Substitutions in a minibinder for ribonuclease P protein

The target is the ribonuclease P protein component from Chloroflexota.

Target sequence: MHKKHRLRANADIERLRREGRSQAHPLLVILMLPNDREISRFGFAVGRRIGNAARRNQIKRRMREAVRHRLARQEVSSGWDVLLIARRPIAEASYQQVDEAIGLLLRRAKLVNEGLL

Starting binder sequence: MTKDERREFLERALRKIYDDGGDDDDDEDAISFAASELLRIASGEVDEETSIRDIADVLGDDSPENYDRLERLVRAPSPEELEAILASL

Folding the sequences together gives this model.
């Protein structure tokens, strides 16, 4: 995923954590807040209790890829800071299930550019 | 108690339960989500049963003991009761 779309600065992440709005899906939750930028930025969290280090890294890579290909296709609205946080059931999900969950969650959060062709 | 003060207490309690001294930003993200959702439950903005389940899943602990702890945190109305919960952890 291109580094311009990575949510990195501690102050921005702290603001998102405190002020962000959330929505839930069985596999993950989304936390989101408008930013003052022309692009959306994404962070990914998988807590230690979800799995071992290797499994957590695999889950993170799947979540990043699901967002990355949507960004590459310009399917994601601009101007949002977003944090995707894994829920326990994601540890047993396939990549396709994770990808579909992220797509549904982004659509419900109104972060999708509809009619972009 | 202000909303910001209550959030601070909830985050401290949750860190005591779920932070084992590591420097893991992903655990901080889960704790921050949990604290925010507990506040939203307490204010009546979201359904308690559904939101407590979301919190338990994000924290990675769906045990009955954890559900009891989360319910205690959401029902504690005062700084004194939150401090008592914190001291018992």

All structures and outcomes here are computed predictions, and none has been measured.

Variant 1. S32W+E37Y changes the binder's second helix, where S32 rests against target R17 and E37 hydrogen-bonds to S22 on a target strand. Predicted binding is greatly reduced, and the starting sequence remains the working design. The model cannot place this variant reliably, so its contacts are unknown. Aromatic rings may be too bulky for this face of the helix, though either substitution could be responsible.

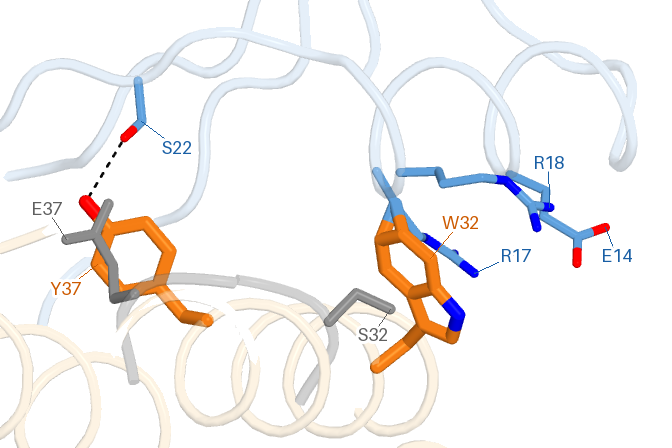
S32W+E37Y is shown near target E14, R17, R18 and S22, with old side chains in gray, new ones in orange and target residues in blue. These views use one predicted model apiece and draw its polar contacts as dashes; only those that persist from model to model count as bonds in the text.

Variant 2. In S36I+D62A, the second-helix serine being replaced hydrogen-bonds to the backbone of target R17, while the loop aspartate only grazes target R88. The pair is predicted to weaken binding and is dropped. I36 lies against target R17 and R18, A62 makes no lasting contact, and binder F33 picks up target L31. Isoleucine has no hydroxyl, and the added packing may not repay the lost hydrogen bond, although D62A could contribute.

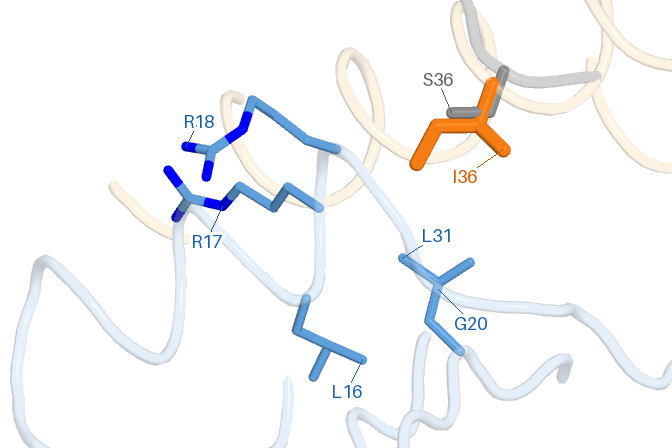
S36I is shown with target L16, R17, R18, G20 and L31.

Variant 3. E37R+D54S replaces the glutamate that hydrogen-bonds to target S22 and a third-helix aspartate that forms a salt bridge with target R87. It comes out behind the working design in the prediction and is set aside. No dependable binding position emerges. Both substitutions make the binder less negative, which may be unfavorable against an arginine-rich surface, but their effects cannot be separated.

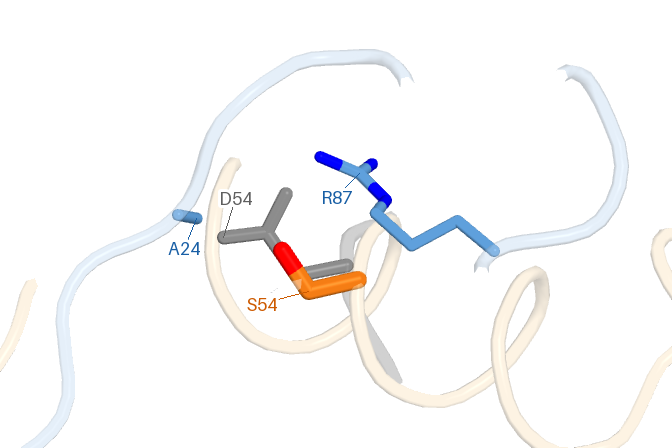
D54S is shown beside target A24 and R87.

Variant 4. D27T+R53E alters the second and third helices. Binder D27 lies along target R48, pairing with its charge and hydrogen-bonding to its backbone, whereas binder R53 merely brushes target R87. By the model, this variant is less likely to bind, and it is not kept. Its placement on the target is uncertain. Threonine cannot form the salt bridge, so losing D27's hold on R48 is a plausible cause, with the share of R53E unknown.

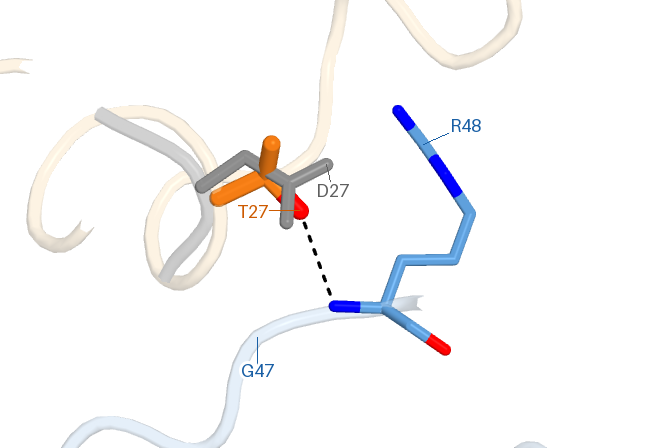
D27T is shown next to target G47 and R48.

Variant 5. D29S shortens a second-helix residue that forms a salt bridge with target R17 and presses against A45 and L83 on the target's strands. The substitution is predicted to strengthen binding, and it enters the working design. S29 hydrogen-bonds to R17 and no longer leans on A45 or L83. A carboxylate is costly to strip of water beside nonpolar side chains, so a small neutral hydroxyl probably keeps the link to R17 at a lower price.

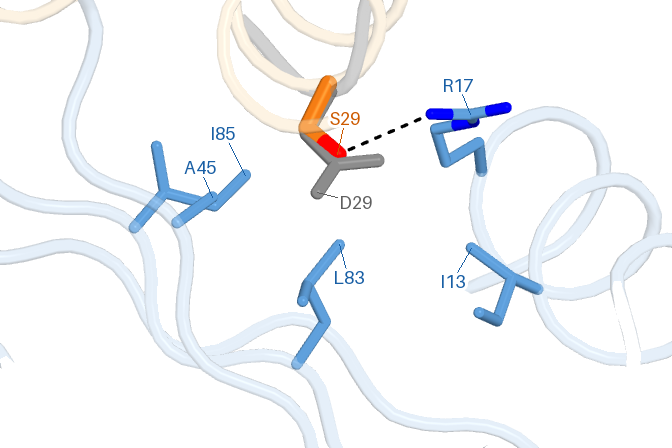
D29S is shown among target I13, R17, A45, L83 and I85.

Variant 6. E11K reverses the charge of a first-helix residue that has no persistent contact with the target. Predicted binding is essentially unchanged, so the working design keeps E11. The lysine forms a salt bridge with target E14. Binder R7 leaves the like charge of target R18 and hydrogen-bonds to the backbone of R17, while binder I17 loses a backbone hydrogen bond to target R49. These shifts may cancel, or an exposed salt bridge may simply add little.

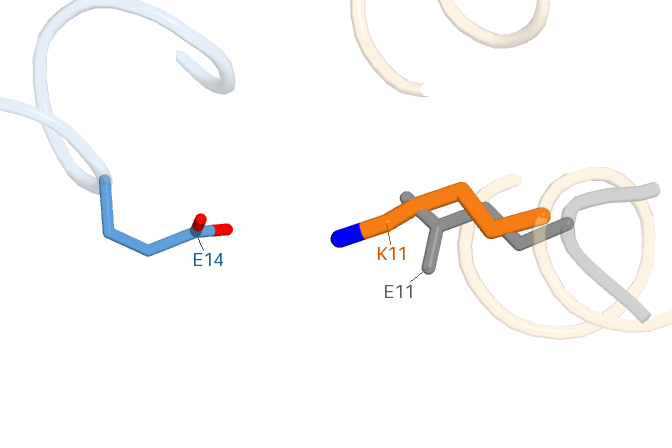
E11K is shown with target E14.

Variant 7. D26M replaces a second-helix aspartate that sits against target A45 and V46, hydrogen-bonds to the V46 backbone and forms a salt bridge with K60. The result is a large predicted loss, and D26 stays. The model finds no convincing arrangement for the complex. Methionine can pack, but it cannot stand in for either polar interaction, which suggests that this site depends on a carboxylate reaching both backbone and lysine.

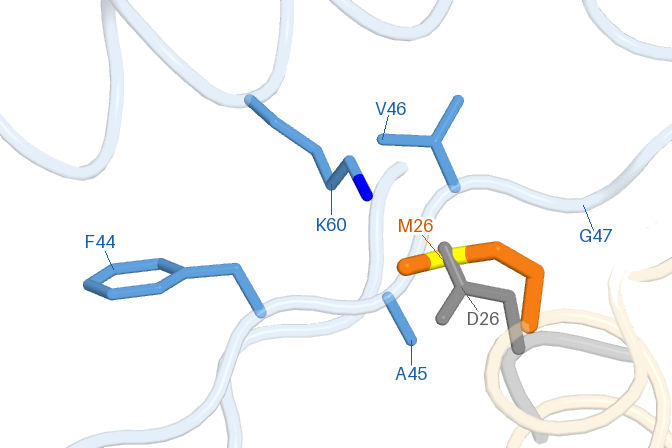
D26M is shown with target F44, A45, V46, G47 and K60.

Variant 8. S29D+I52L returns aspartate in place of the serine that hydrogen-bonds to target R17, and changes a third-helix isoleucine with no regular target contact. The variant comes out behind in the prediction and is discarded. D29 regains its salt bridge with R17 and its contact with target A45 and L83, while L52 stays out of the interface. This agrees with variant 5, again suggesting that charge is unwelcome beside those nonpolar residues, though I52L may have its own effect.

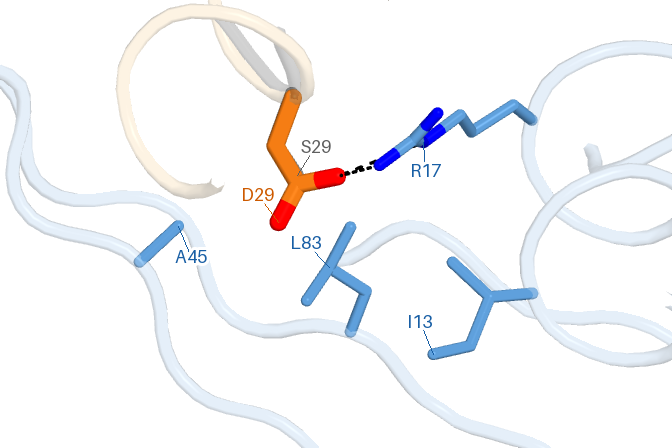
S29D is shown near target I13, R17, A45 and L83.

Variant 9. S36D puts an acid on the second helix, where the serine now makes only glancing contact with target R17 and R18. Predicted binding falls sharply, and the working design retains S36. There is no trustworthy model of the bound variant, so contacts cannot explain the drop. Nearby arginines might seem to invite aspartate, but it could crowd the site or face backbone carbonyl oxygens. Together with variant 2, this hints that a small, neutral side chain fits best.

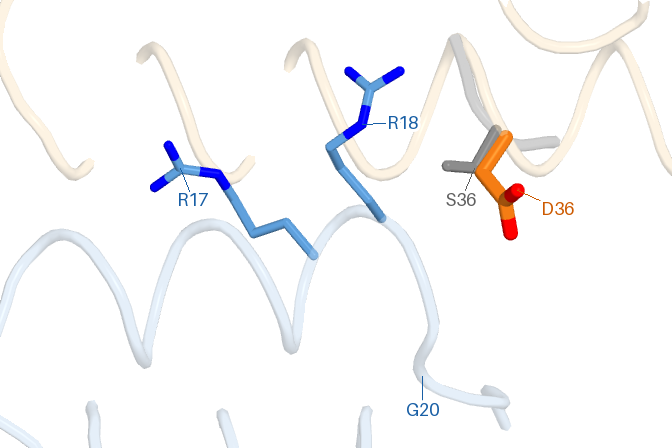
S36D is shown beside target R17, R18 and G20.

Variant 10. F33Y+D54N changes the second-helix phenylalanine lying on target V29 and I85, along with the aspartate paired with target R87. By the model, the variant is more likely to bind, and both substitutions join the working design. Y33 keeps the same hydrophobic partners, and N54 lies against R87 with a hydrogen bond in place of the salt bridge. Binder V58 also reaches target V29, and binder Y18 gains a backbone hydrogen bond to target R49. The pair may let the binder settle more closely, but neither substitution can be credited alone.

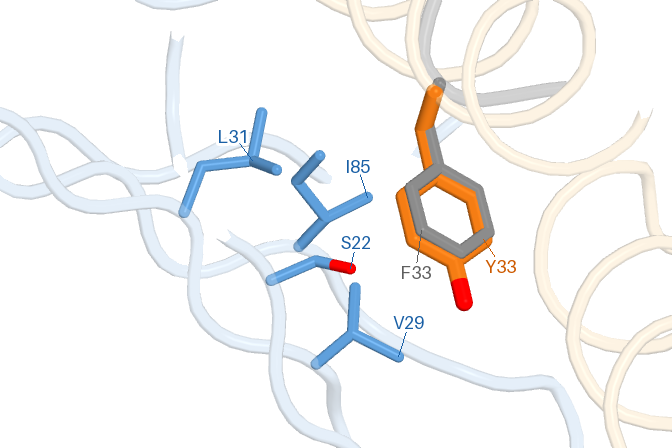
F33Y is shown with target S22, V29, L31 and I85.

Variant 11. Y33R exchanges the ring resting on target V29 and I85 for a flexible, positive side chain. It is predicted to weaken binding severely, so Y33 is kept. The model cannot settle on where this binder sits. Phenylalanine and tyrosine both cover the nonpolar patch on the target's strands, whereas arginine would probably cover it poorly and bring a positive charge to an already basic surface.

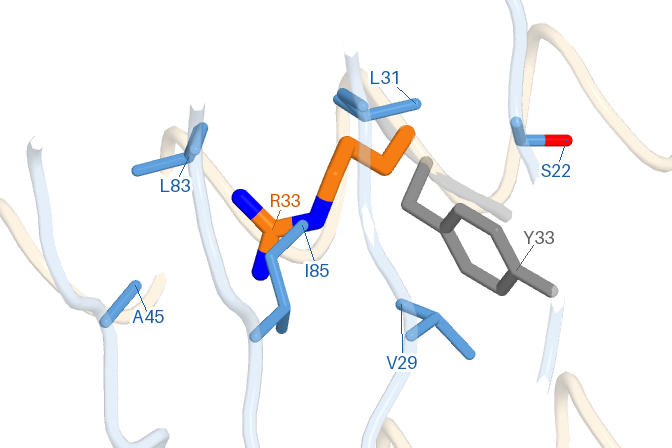
Y33R, laid onto the earlier design's pose, is shown with target S22, V29, L31, A45, L83 and I85.

Variant 12. D4Q+S29E alters a first-helix aspartate that currently has no stable target contact and the serine hydrogen-bonded to target R17. It comes out far behind in the prediction and is not adopted. Q4 just grazes target R18, while E29 forms a salt bridge with R17 and presses against target A45 and L83. Binder D24 and S32 gain polar contacts, but binder Y18 and D25 lose hydrogen bonds. Like aspartate, glutamate puts charge against nonpolar residues, making S29E the likelier cause, although D4Q is not tested alone.

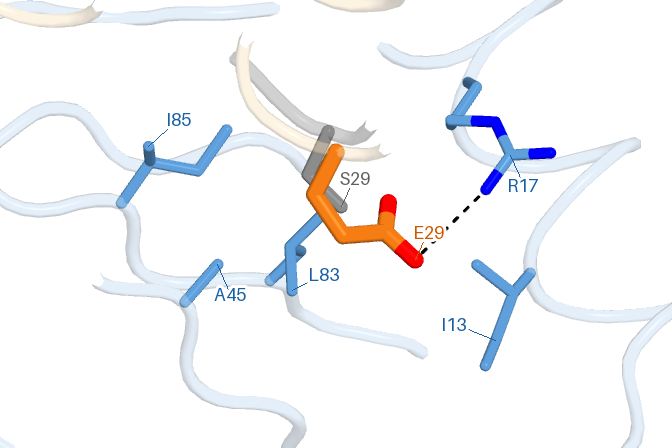
S29E is shown among target I13, R17, A45, L83 and I85.

Variant 13. E28D shortens a second-helix acid that has only marginal contact with target R17. Predicted binding is reduced, and the working design stands. D28 is just as marginal, so the contacts do not account for the result. Aspartate generally favors helices less than glutamate does, which might unsettle the segment carrying binder D26 and D27.

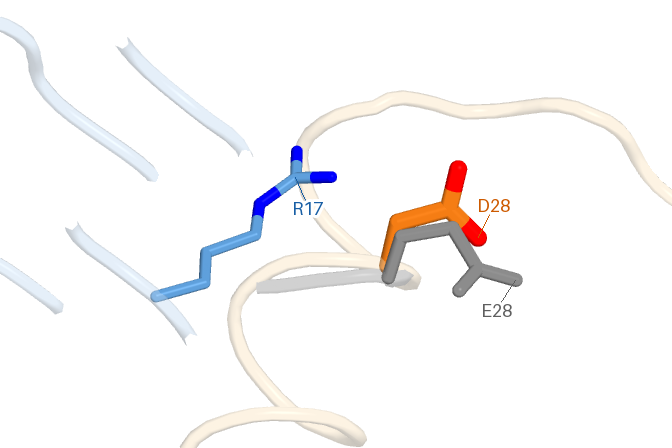
E28D is shown near target R17.

Variant 14. D20L+N54D replaces a loop aspartate that lies against target R48 in a salt bridge, and reverts the asparagine hydrogen-bonded to target R87. The model gives a large predicted loss, and neither substitution is retained. L20 still touches R48 but cannot pair with its charge, while D54 restores the salt bridge to R87. Binder Y33 reaches target S22, and binder I17, Y18 and S36 lose hydrogen bonds to the target backbone or through their own. Losing an acid beside R48, undoing D54N, or both may explain the decline.

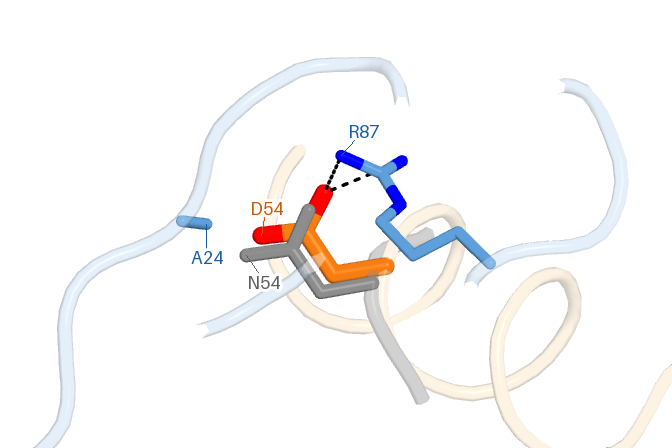
N54D is shown beside target A24 and R87.

Variant 15. D27V+D57T replaces the aspartate that holds target R48 and another on the third helix. Binder D57 lies along target R87, R88 and P89, with a salt bridge to R87 and a backbone-to-backbone hydrogen bond to R88. The variant is much less likely to bind, by the model, and is dropped. Its predicted placement is unreliable. Neither new side chain can form a salt bridge, and both are beta-branched, a shape that helices tend to disfavor, so either site could contribute.

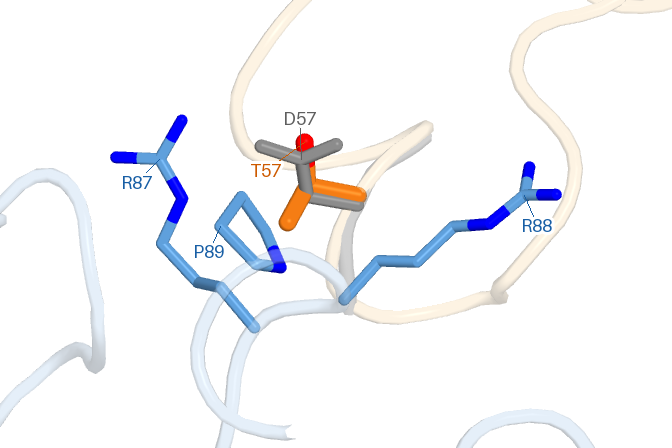
D57T, laid onto the earlier design's pose, is shown with target R87, R88 and P89.

Variant 16. E37R+D57S changes the glutamate hydrogen-bonded to target S22 and the aspartate paired with target R87. This is predicted to weaken binding, leaving the working design as it is. R37 still hydrogen-bonds to S22. S57 keeps the backbone link to target R88, but trades the R87 salt bridge for a hydrogen bond and loses contact with P89. Binder D20 also loses its salt bridge to target R48, and binder R40 its hydrogen bond to S22. Weaker charge pairing is a reasonable explanation, though the substitutions are not separated.

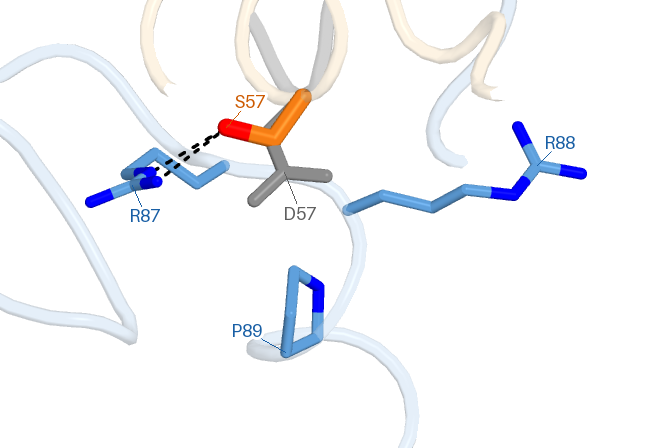
D57S is shown with target R87, R88 and P89.

Variant 17. D25E+E28R changes the start of the second helix, where D25 hydrogen-bonds through its backbone to target R17 and E28 only skims that arginine. Predicted binding is improved, and both substitutions enter the working design. E25 keeps the backbone bond and adds a salt bridge to R17, while R28 remains peripheral. Binder Y33 gains contact with target S22. Binder I17, Y18 and S36 lose the same hydrogen bonds as in variant 14, so those seem dispensable. Glutamate's longer reach may explain the gain, but R28 could also help, perhaps by steadying this acidic helix.

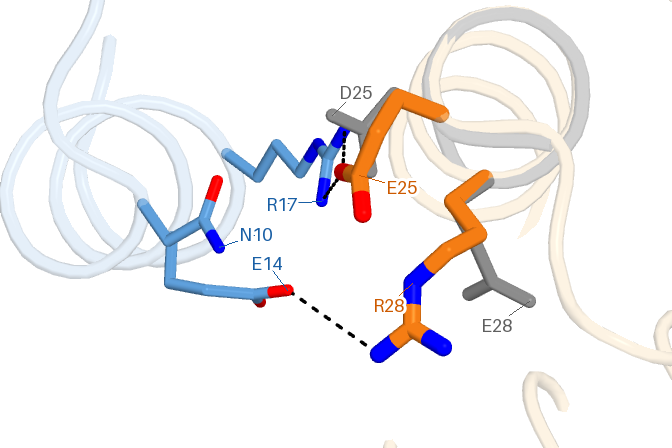
D25E+E28R is shown near target N10, E14 and R17.

The best design overall is variant 17, which carries D25E+E28R+D29S+F33Y+D54N. It comes out far ahead of the starting design in the prediction, and its interface is modelled with confidence.

Final binder sequence: MTKDERREFLERALRKIYDDGGDDEDDRSAISYAASELLRIASGEVDEETSIRNIADVLGDDSPENYDRLERLVRAPSPEELEAILASL

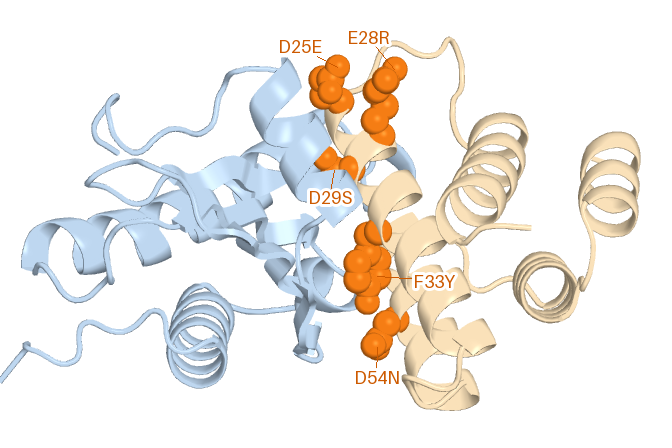
The final complex is shown with the target in pale blue, the binder in pale orange and the side chains that differ from the start as orange spheres.

Against this basic target, the predictions favor acids at particular sites on the binder. D26 meets target K60 and the V46 backbone, D27 holds target R48 with support from binder D24, E25 pairs with target R17, and D57 pairs with target R87. Among these acids, the evidence is most direct for D26, since the others are changed only in combination or not at all.

Between these sites, the predictions favor an aromatic ring at binder position 33 over target V29, with binder V58 covering V29 and I85. They prefer small, neutral serines at 29 and 36, and are consistent with keeping serine at 32, glutamate at 37 near target S22, and asparagine at 54 against target R87.

The changes to avoid, by the model, are removing the anchoring carboxylates, placing arginine at 33, shortening glutamate to aspartate at 28, adding an acid at 29 or 36, and introducing aromatic bulk at 32 and 37 together. An extra salt bridge does not ensure a predicted gain, particularly when its charge must sit against the target's nonpolar residues.